Q: How does a binder grip a site where small alanines leave a shallow, greasy surface, bordered by a proline, histidines and charged side chains?

A: It has to cover that surface closely while accommodating the polar rim. The target is 2-amino-4-hydroxy-6-hydroxymethyldihydropteridine diphosphokinase from Agrococcus, and the binder is a 63-residue helical miniprotein. Every structure and binding effect here comes from computer prediction rather than measurement.

Q: Here is the target: MLREAEAVLSIGANLGDRAALVRRAIDLLDRAPGIRVTARSGLWESPAWKPDGADGAPDYVNAVAIVRTTLEPLALLHAVHAIEDALGRVRLERFGDRTMDVDVVAYDRVASDDPVLTLPHPRAHERQFVLQPWLELQPDAELPGHGGIAELAEYAHGDVWPYREARA

And the starting binder: MSEEFKRKASILEKIMLSIIELGNLDNFEEALKFFSEVLGFPEKAYEYFKREFEKALEEKRKQ

The two are predicted to dock like this:
Amino acid sequence: MLREAEAVLSIGANLGDRAALVRRAIDLLDRAPGIRVTARSGLWESPAWKPDGADGAPDYVNAVAIVRTTLEPLALLHAVHAIEDALGRVRLERFGDRTMDVDVVAYDRVASDDPVLTLPHPRAHERQFVLQPWLELQPDAELPGHGGIAELAEYAHGDVWPYREARA
Amino acid sequence: MSEEFKRKASILEKIMLSIIELGNLDNFEEALKFFSEVLGFPEKAYEYFKREFEKALEEKRKQ
Repeated sequence: MLREAEAVLSIGANLGDRAALVRRAIDLLDRAPGIRVTARSGLWESPAWKPDGADGAPDYVNAVAIVRTTLEPLALLHAVHAIEDALGRVRLERFGDRTMDVDVVAYDRVASDDPVLTLPHPRAHERQFVLQPWLELQPDAELPGHGGIAELAEYAHGDVWPYREARA
Repeated sequence: MSEEFKRKASILEKIMLSIIELGNLDNFEEALKFFSEVLGFPEKAYEYFKREFEKALEEKRKQ
């Protein structure tokens, strides 16, 4: 029997049907051989990061998924990239920007400074849009090298709020 | 061969070689089919990849 690891994945989208895209990404992750979703957060919203100033970009919809996986960290990264590509490929056919992001936040307690895949994700401890959905699922979780996510969420940057479906 | 095809093929290769190296043989063909479809490869490309990765799988089994 192959070893299983637990990974924490952060999923976000800010163009198109954002909620549907995030849900679709988690569904694809759960169907991927070697990956099983064991928990998924509710949907959250966060402001888009804007390095060049405001341009009217829509807010992100974010979620966290907890998975069990038999894939090693780099294989998991590439599986995640395939799912990003599939959902971004649809948007490219419509000439829109690709804005589906899936990040590997943590993989068991592995610590690695590999620039291809730094573990834990080097910015997760600062990001409310990662920490709040994750806290919803695992309030006692810790980020290796950083401490408990509940404490980290007290000091993390950015606004995040629960996503609400638009009224018909 | 387009750069887009090469990029997608590189993603598929990295996934499948990791699965083969770990000896996760029970879901090899299922994984190849799933990720080939997700990456949008046509059936002819899937058949080519299947043949190539089966060679690598057989090499692993001899160890």

How do they meet?

A: The binder's first helix lies along the target helix carrying Ala75, His78, Ala79, Ala82 and Asp85. Its second helix touches that same helix and the target's stretch from Leu28 to Pro33. Each variant is compared with the parent sequence, meaning the best design so far.

Q: Would the binder bind better or worse after Leu39→Arg?

A: Much worse, by prediction. Leu39, in the second helix, rests on the target's Ala82 and Asp85. With arginine, no reliable bound arrangement emerges. Despite the nearby acid, a long, charged side chain probably substitutes poorly for a hydrophobic one here.

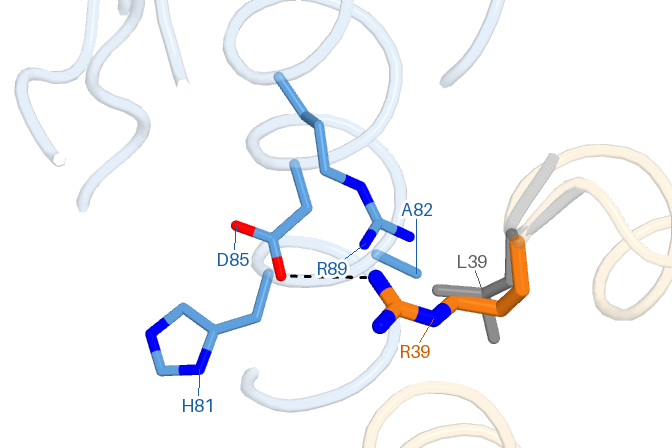
Leu39→Arg near the target's His81, Ala82, Asp85 and Arg89, with the old side chain gray, the new one orange and target residues blue. Each close-up shows one of several predicted models, with close polar atoms joined by dashes; a bond that most other predictions lack is treated as absent in the text.

Q: Is Glu30→His bad news for binding?

A: Yes, predicted binding falls. Both side chains lie against the target's Pro33 from the second helix, so the contacts leave the drop unexplained.

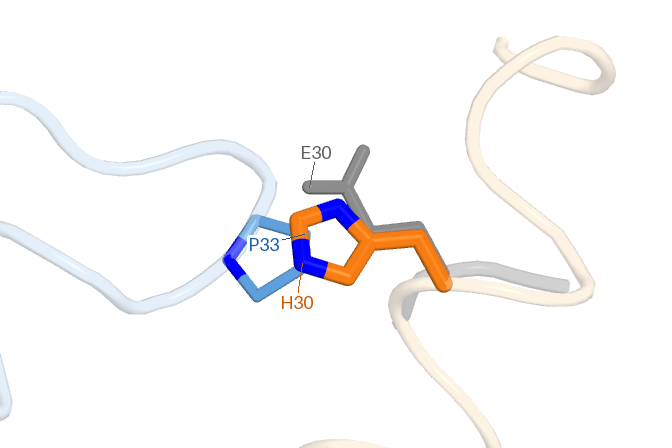
Glu30→His beside the target's Pro33.

Q: Would Ser2→Lys, Arg7→Lys, Ile11→Val and Gly23→Asp together be a gain or a loss?

A: A predicted loss. Binder positions 2 and 23 make no lasting contact either way. In the first helix, Lys7 lacks arginine's salt bridge to the target's Asp85, and the shorter Val11 keeps the target's His78 but loses Ala82. Either might matter, but the swaps cannot be separated.

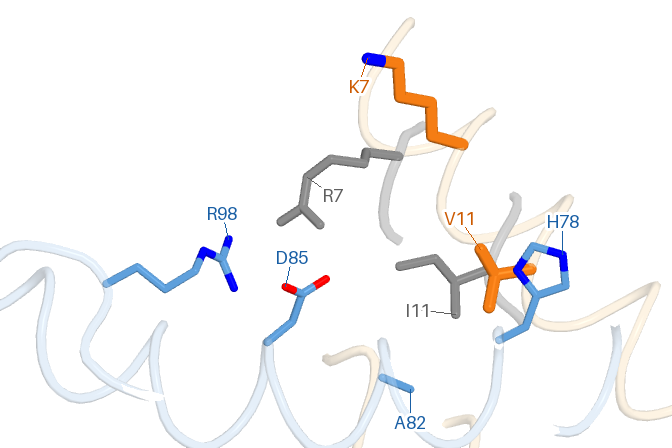
Ile11→Val and Arg7→Lys with the target's His78, Ala82, Asp85 and Arg98.

Q: Does Ala31→Thr make this a better binder?

A: Yes, in the model it does. The contacts don't show why: in the second helix, alanine sits against the target's Pro33, threonine only grazes it, and the binder's Phe35 loses touch with the target's Ala32. Thr31 joins the parent sequence.

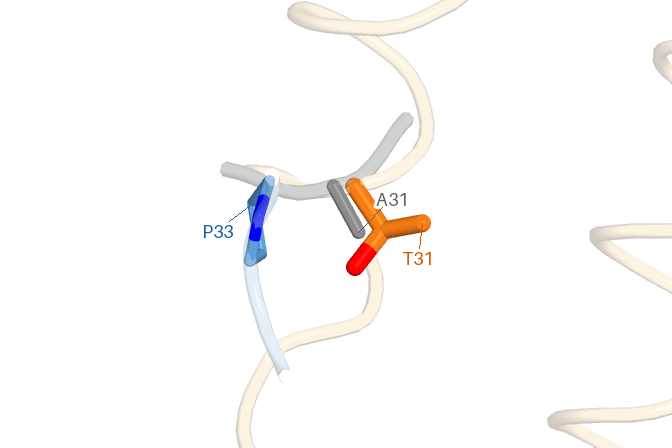
Ala31→Thr next to the target's Pro33.

Q: Is the Ile11→Asn variant worth pursuing?

A: No, it is expected to bind worse. In the current parent sequence, Ile11 lies on the target's Ala82 and Asp85. Asparagine trades that packing for a hydrogen bond to Asp85, and the binder's Leu39 also loses contact with Asp85. One polar bond seemingly fails to repay the lost hydrophobic cover.

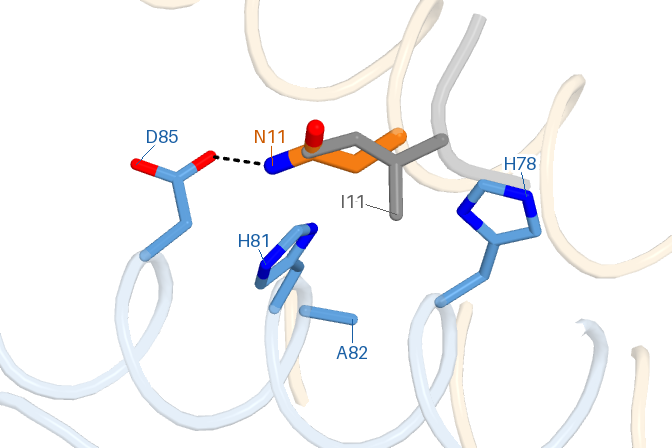
Ile11→Asn among the target's His78, His81, Ala82 and Asp85.

Q: I'm deciding whether to order the Asn24→Asp variant. Does it bind better or worse than the parent sequence?

A: Neither, it is predicted to be about the same. This binder loop residue still touches the target's Leu2 but gives up a hydrogen bond to the backbone of Thr70. The binder's Phe35 regains the target's Ala32, while its Ser18 leaves Ala75. These shifts may offset one another, and Asn24 stays.

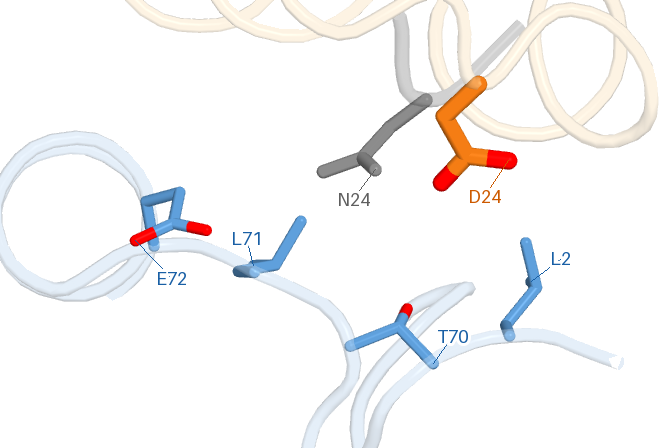
Asn24→Asp with the target's Leu2, Thr70, Leu71 and Glu72.

Q: Would binding be better or worse after Phe35→Ile?

A: Far worse, the prediction says. From the second helix, Phe35 covers the target's Ala79 and Ala82, and with isoleucine the binder has no dependable placement. Hydrophobicity alone appears insufficient: these alanines offer so little side chain that the binder may need a broad ring to fill the space.

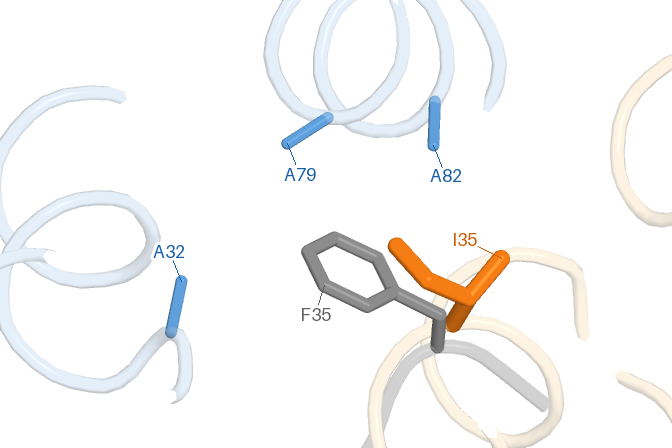
Phe35→Ile facing the target's Ala32, Ala79 and Ala82.

Q: Is Ile15→Tyr bad news?

A: Yes, modelled binding drops sharply. Ile15, in the first helix, meets the target's His78 and Ala79. Tyrosine keeps those and adds Ala75, while the binder's Phe35 regains the target's Ala32. The contacts don't account for the fall, though the bulky ring or its hydroxyl may fit poorly between the helices.

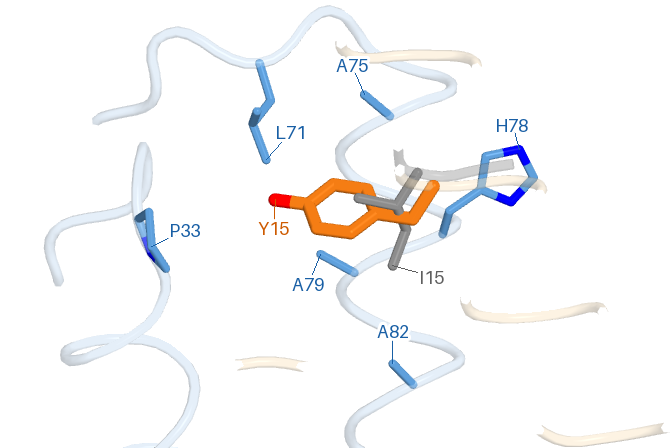
Ile15→Tyr with the target's Pro33, Leu71, Ala75, His78, Ala79 and Ala82.

Q: Would Arg7→Lys, Ile11→Gly, Ile19→Lys and Leu39→Gly be a gain or a loss?

A: A large predicted loss. In the parent sequence, Arg7 pairs with the target's Asp85, Ile11 and Leu39 cover Ala82 and Asp85, and Ile19, in the first helix, touches Leu71. The variant yields no credible complex. Glycines strip away packing and tend to loosen helices, a plausible cause, although no swap is isolated.

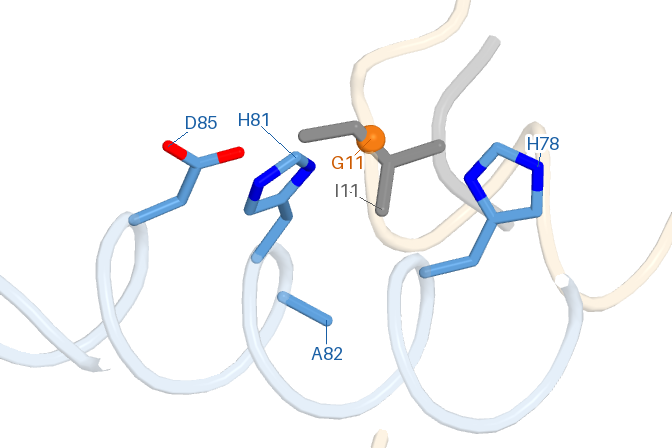
Ile11→Gly opposite the target's His78, His81, Ala82 and Asp85.

Q: Does Glu13→Arg make a better binder?

A: No, computed binding is essentially unchanged. Neither side chain at this first-helix position holds a contact with the target, which may be why reversing the charge is tolerated. The binder's Lys8 picks up a salt bridge to the target's Asp85 without evident benefit. Glu13 stays.

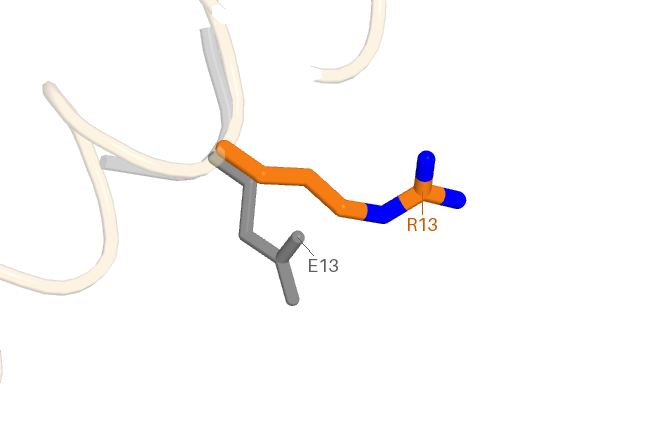
Glu13→Arg, with no target residue near enough to draw.

Q: Is Ile15→Leu worth pursuing?

A: Yes, it is predicted to bind better. Leucine retains the target's His78 and Ala79 and reaches Ala75. The binder's Lys8 also pairs with the target's Asp85, and its Phe35 regains Ala32. Tyrosine touched the same target residues, so the benefit probably lies in fit: leucine has isoleucine's size but branches farther from the backbone, and it suits a helix well. Leu15 enters the parent sequence.

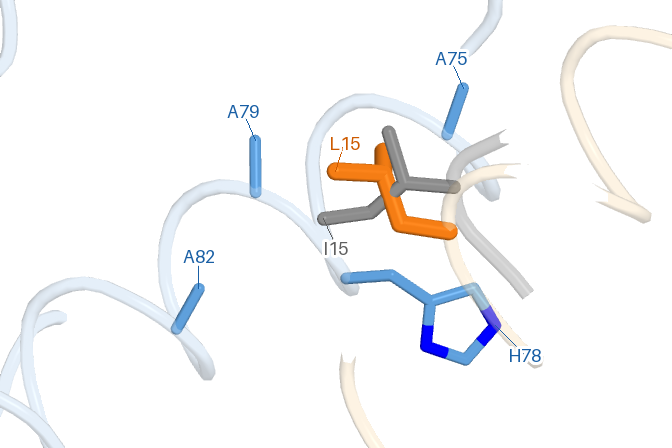
Ile15→Leu against the target's Ala75, His78, Ala79 and Ala82.

Q: Suppose I order Ile11→Val, Asn24→Ser, Glu30→Pro and Phe34→Leu together. Better or worse?

A: Worse; predicted binding drops. Phe34, in the second helix, spans the target's Leu28, Arg31, Ala32 and Pro33, whereas leucine reaches only Arg31 and Ala32. Val11 loses the target's His81, which Ile11 touches in this parent sequence. Ser24 forfeits hydrogen bonds to the target backbone at Thr70 and Glu72 and merely brushes Leu71, while Pro30 stays on Pro33.

The binder's Lys8, Lys14 and Ser18 gain hydrogen bonds, but its Leu15, Phe35 and Leu39 each lose an alanine contact. Thinner packing may outweigh those bonds, with no single swap clearly responsible.

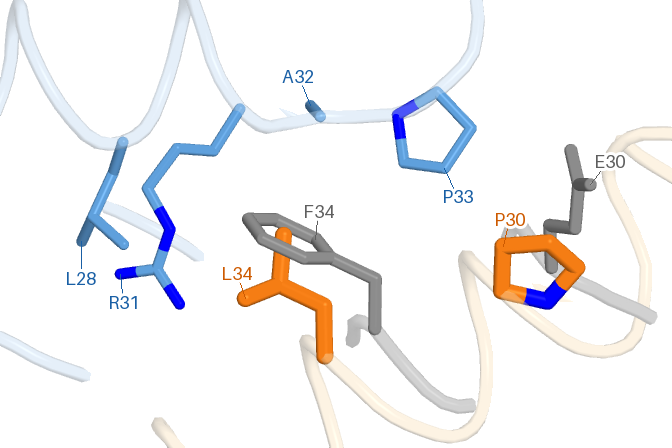
Phe34→Leu and Glu30→Pro with the target's Leu28, Arg31, Ala32 and Pro33.

Q: Would binding be better or worse after Asp26→Glu?

A: Neither, it should be similar in the model. Both acids touch the target's Leu2 from the binder's loop, so the extra length seems to add little. The parent sequence is unchanged.

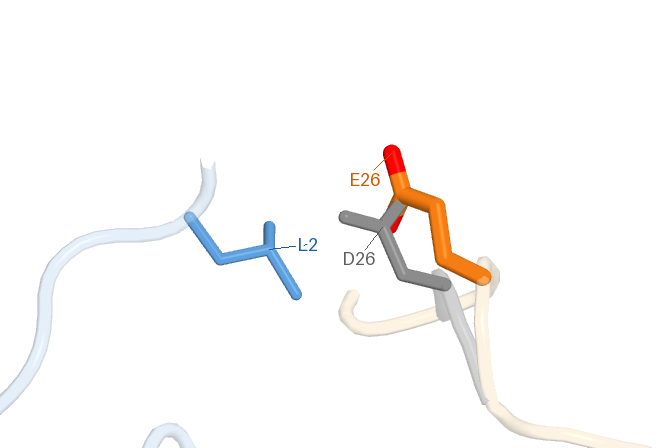
Asp26→Glu beside the target's Leu2.

Q: Is combining Ser18→Thr, Leu22→Glu, Asp26→Glu and Leu57→Lys bad news?

A: No, it's good news for predicted binding. In the first helix, Thr18 keeps serine's contacts with the target's Leu74 and Ala75 and adds His78, perhaps through its extra methyl group. Glu22 lies against the target's Glu72 as leucine did, despite the like charge. Glu26 remains on the target's Leu2, and position 57, in the third helix, has no stable target contact either way. Asp26→Glu alone made little difference, but the credit cannot be assigned. All four pass into the parent sequence.

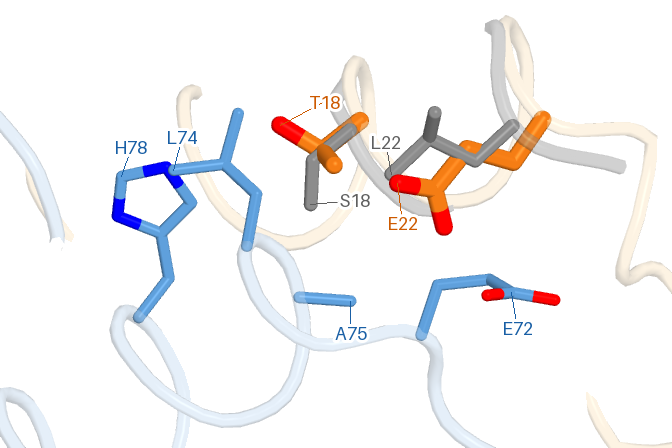
Ser18→Thr and Leu22→Glu with the target's Glu72, Leu74, Ala75 and His78.

Q: Would Lys8→Arg, Ile19→Thr, Glu22→Lys and Phe34→Tyr be a gain or a loss?

A: A loss, as modelled. Arg8 keeps the salt bridge to the target's Asp85, adding packing and a hydrogen bond to its backbone. Thr19 loses isoleucine's faint touch on the target's Leu71 and Ala75, and Lys22 meets Glu72 without forming a salt bridge. Tyr34 keeps the target's Arg31, Ala32 and Pro33 but exchanges packing on Leu28 for a hydrogen bond to its backbone.

The binder's Ile11 gains the target's His81, while its Leu15 loses Ala79 and its Thr18 loses His78. Again polar bonds may fail to replace close packing, though the swaps are confounded.

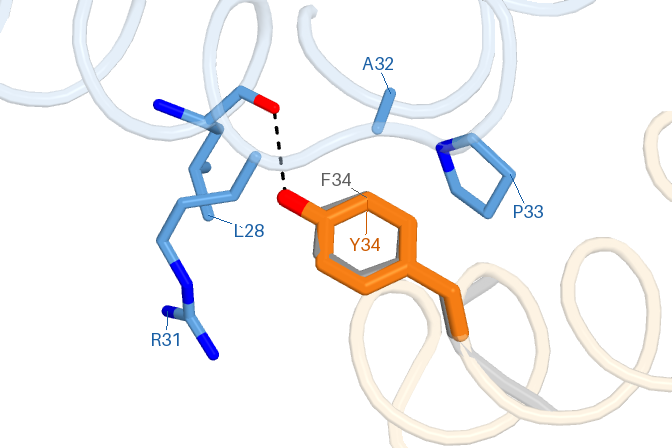
Phe34→Tyr with the target's Leu28, Arg31, Ala32 and Pro33.

Q: Do Ile19→Tyr, Asn27→Thr, Phe35→Ser and Leu39→Ile make a better binder?

A: No, a far worse one by prediction. In the parent sequence, Ile19 skims the target's Leu71 and Ala75, the loop residue Asn27 touches Pro33, Phe35 covers Ala32, Ala79, Ala82 and Ile83, and Leu39 meets Ala82. The variant has no trustworthy binding position. Losing the Phe35 ring is a likely contributor, given the isoleucine result, but the other swaps may share the blame.

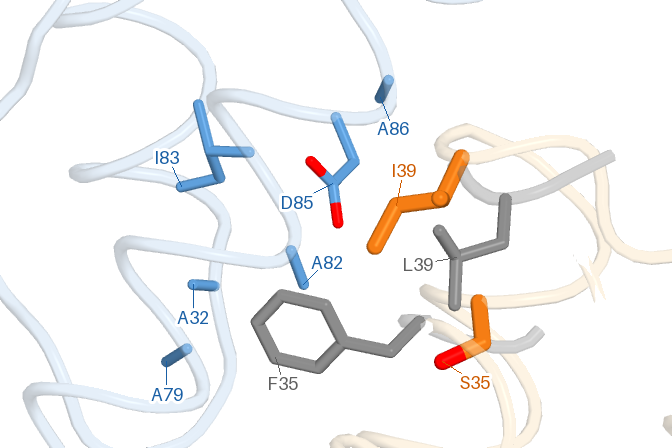
Phe35→Ser and Leu39→Ile with the target's Ala32, Ala79, Ala82, Ile83, Asp85 and Ala86.

Q: Which design comes out best?

A: The one carrying Ile15→Leu, Ser18→Thr, Leu22→Glu, Asp26→Glu, Ala31→Thr and Leu57→Lys. It is predicted to bind far better than the starting binder, with a confidently modelled interface.

Its sequence is: MSEEFKRKASILEKLMLTIIEEGNLENFEETLKFFSEVLGFPEKAYEYFKREFEKAKEEKRKQ

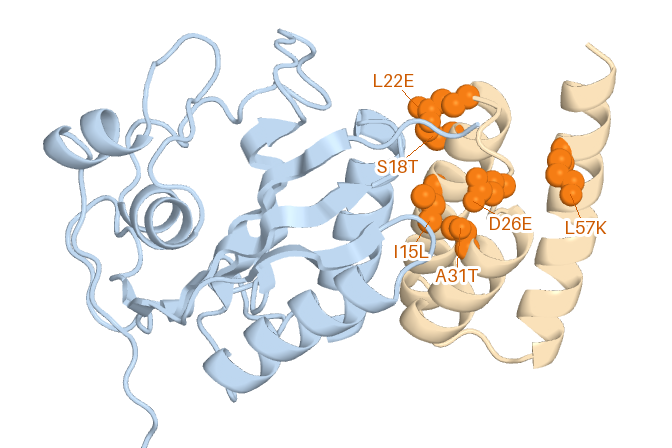
The final complex, with the target pale blue, the binder pale orange and side chains that differ from the start as orange spheres.

Q: What does this target want from a binder?

A: The predictions favor well-fitted hydrophobic cover over the target's alanines. That means phenylalanine at binder position 35, isoleucine at 11 and leucine at 39 around the target's Ala82, and leucine at 15 across Ala75, His78 and Ala79. They also favor threonine at binder position 31, for unclear reasons.

With evidence only from combined swaps, they lean toward the binder's Phe34 over the target's Leu28 to Pro33, and its Thr18 beside His78. At the rim, the best design pairs its Arg7 and Lys8 with the target's Asp85, while binder positions 13, 24 and 26 tolerate the single swaps tried.

The predictions argue against shrinking the ring at binder position 35, and against tyrosine at 15, arginine at 39, asparagine at 11 or histidine at 30. More broadly, they discourage giving up close packing for an extra hydrogen bond.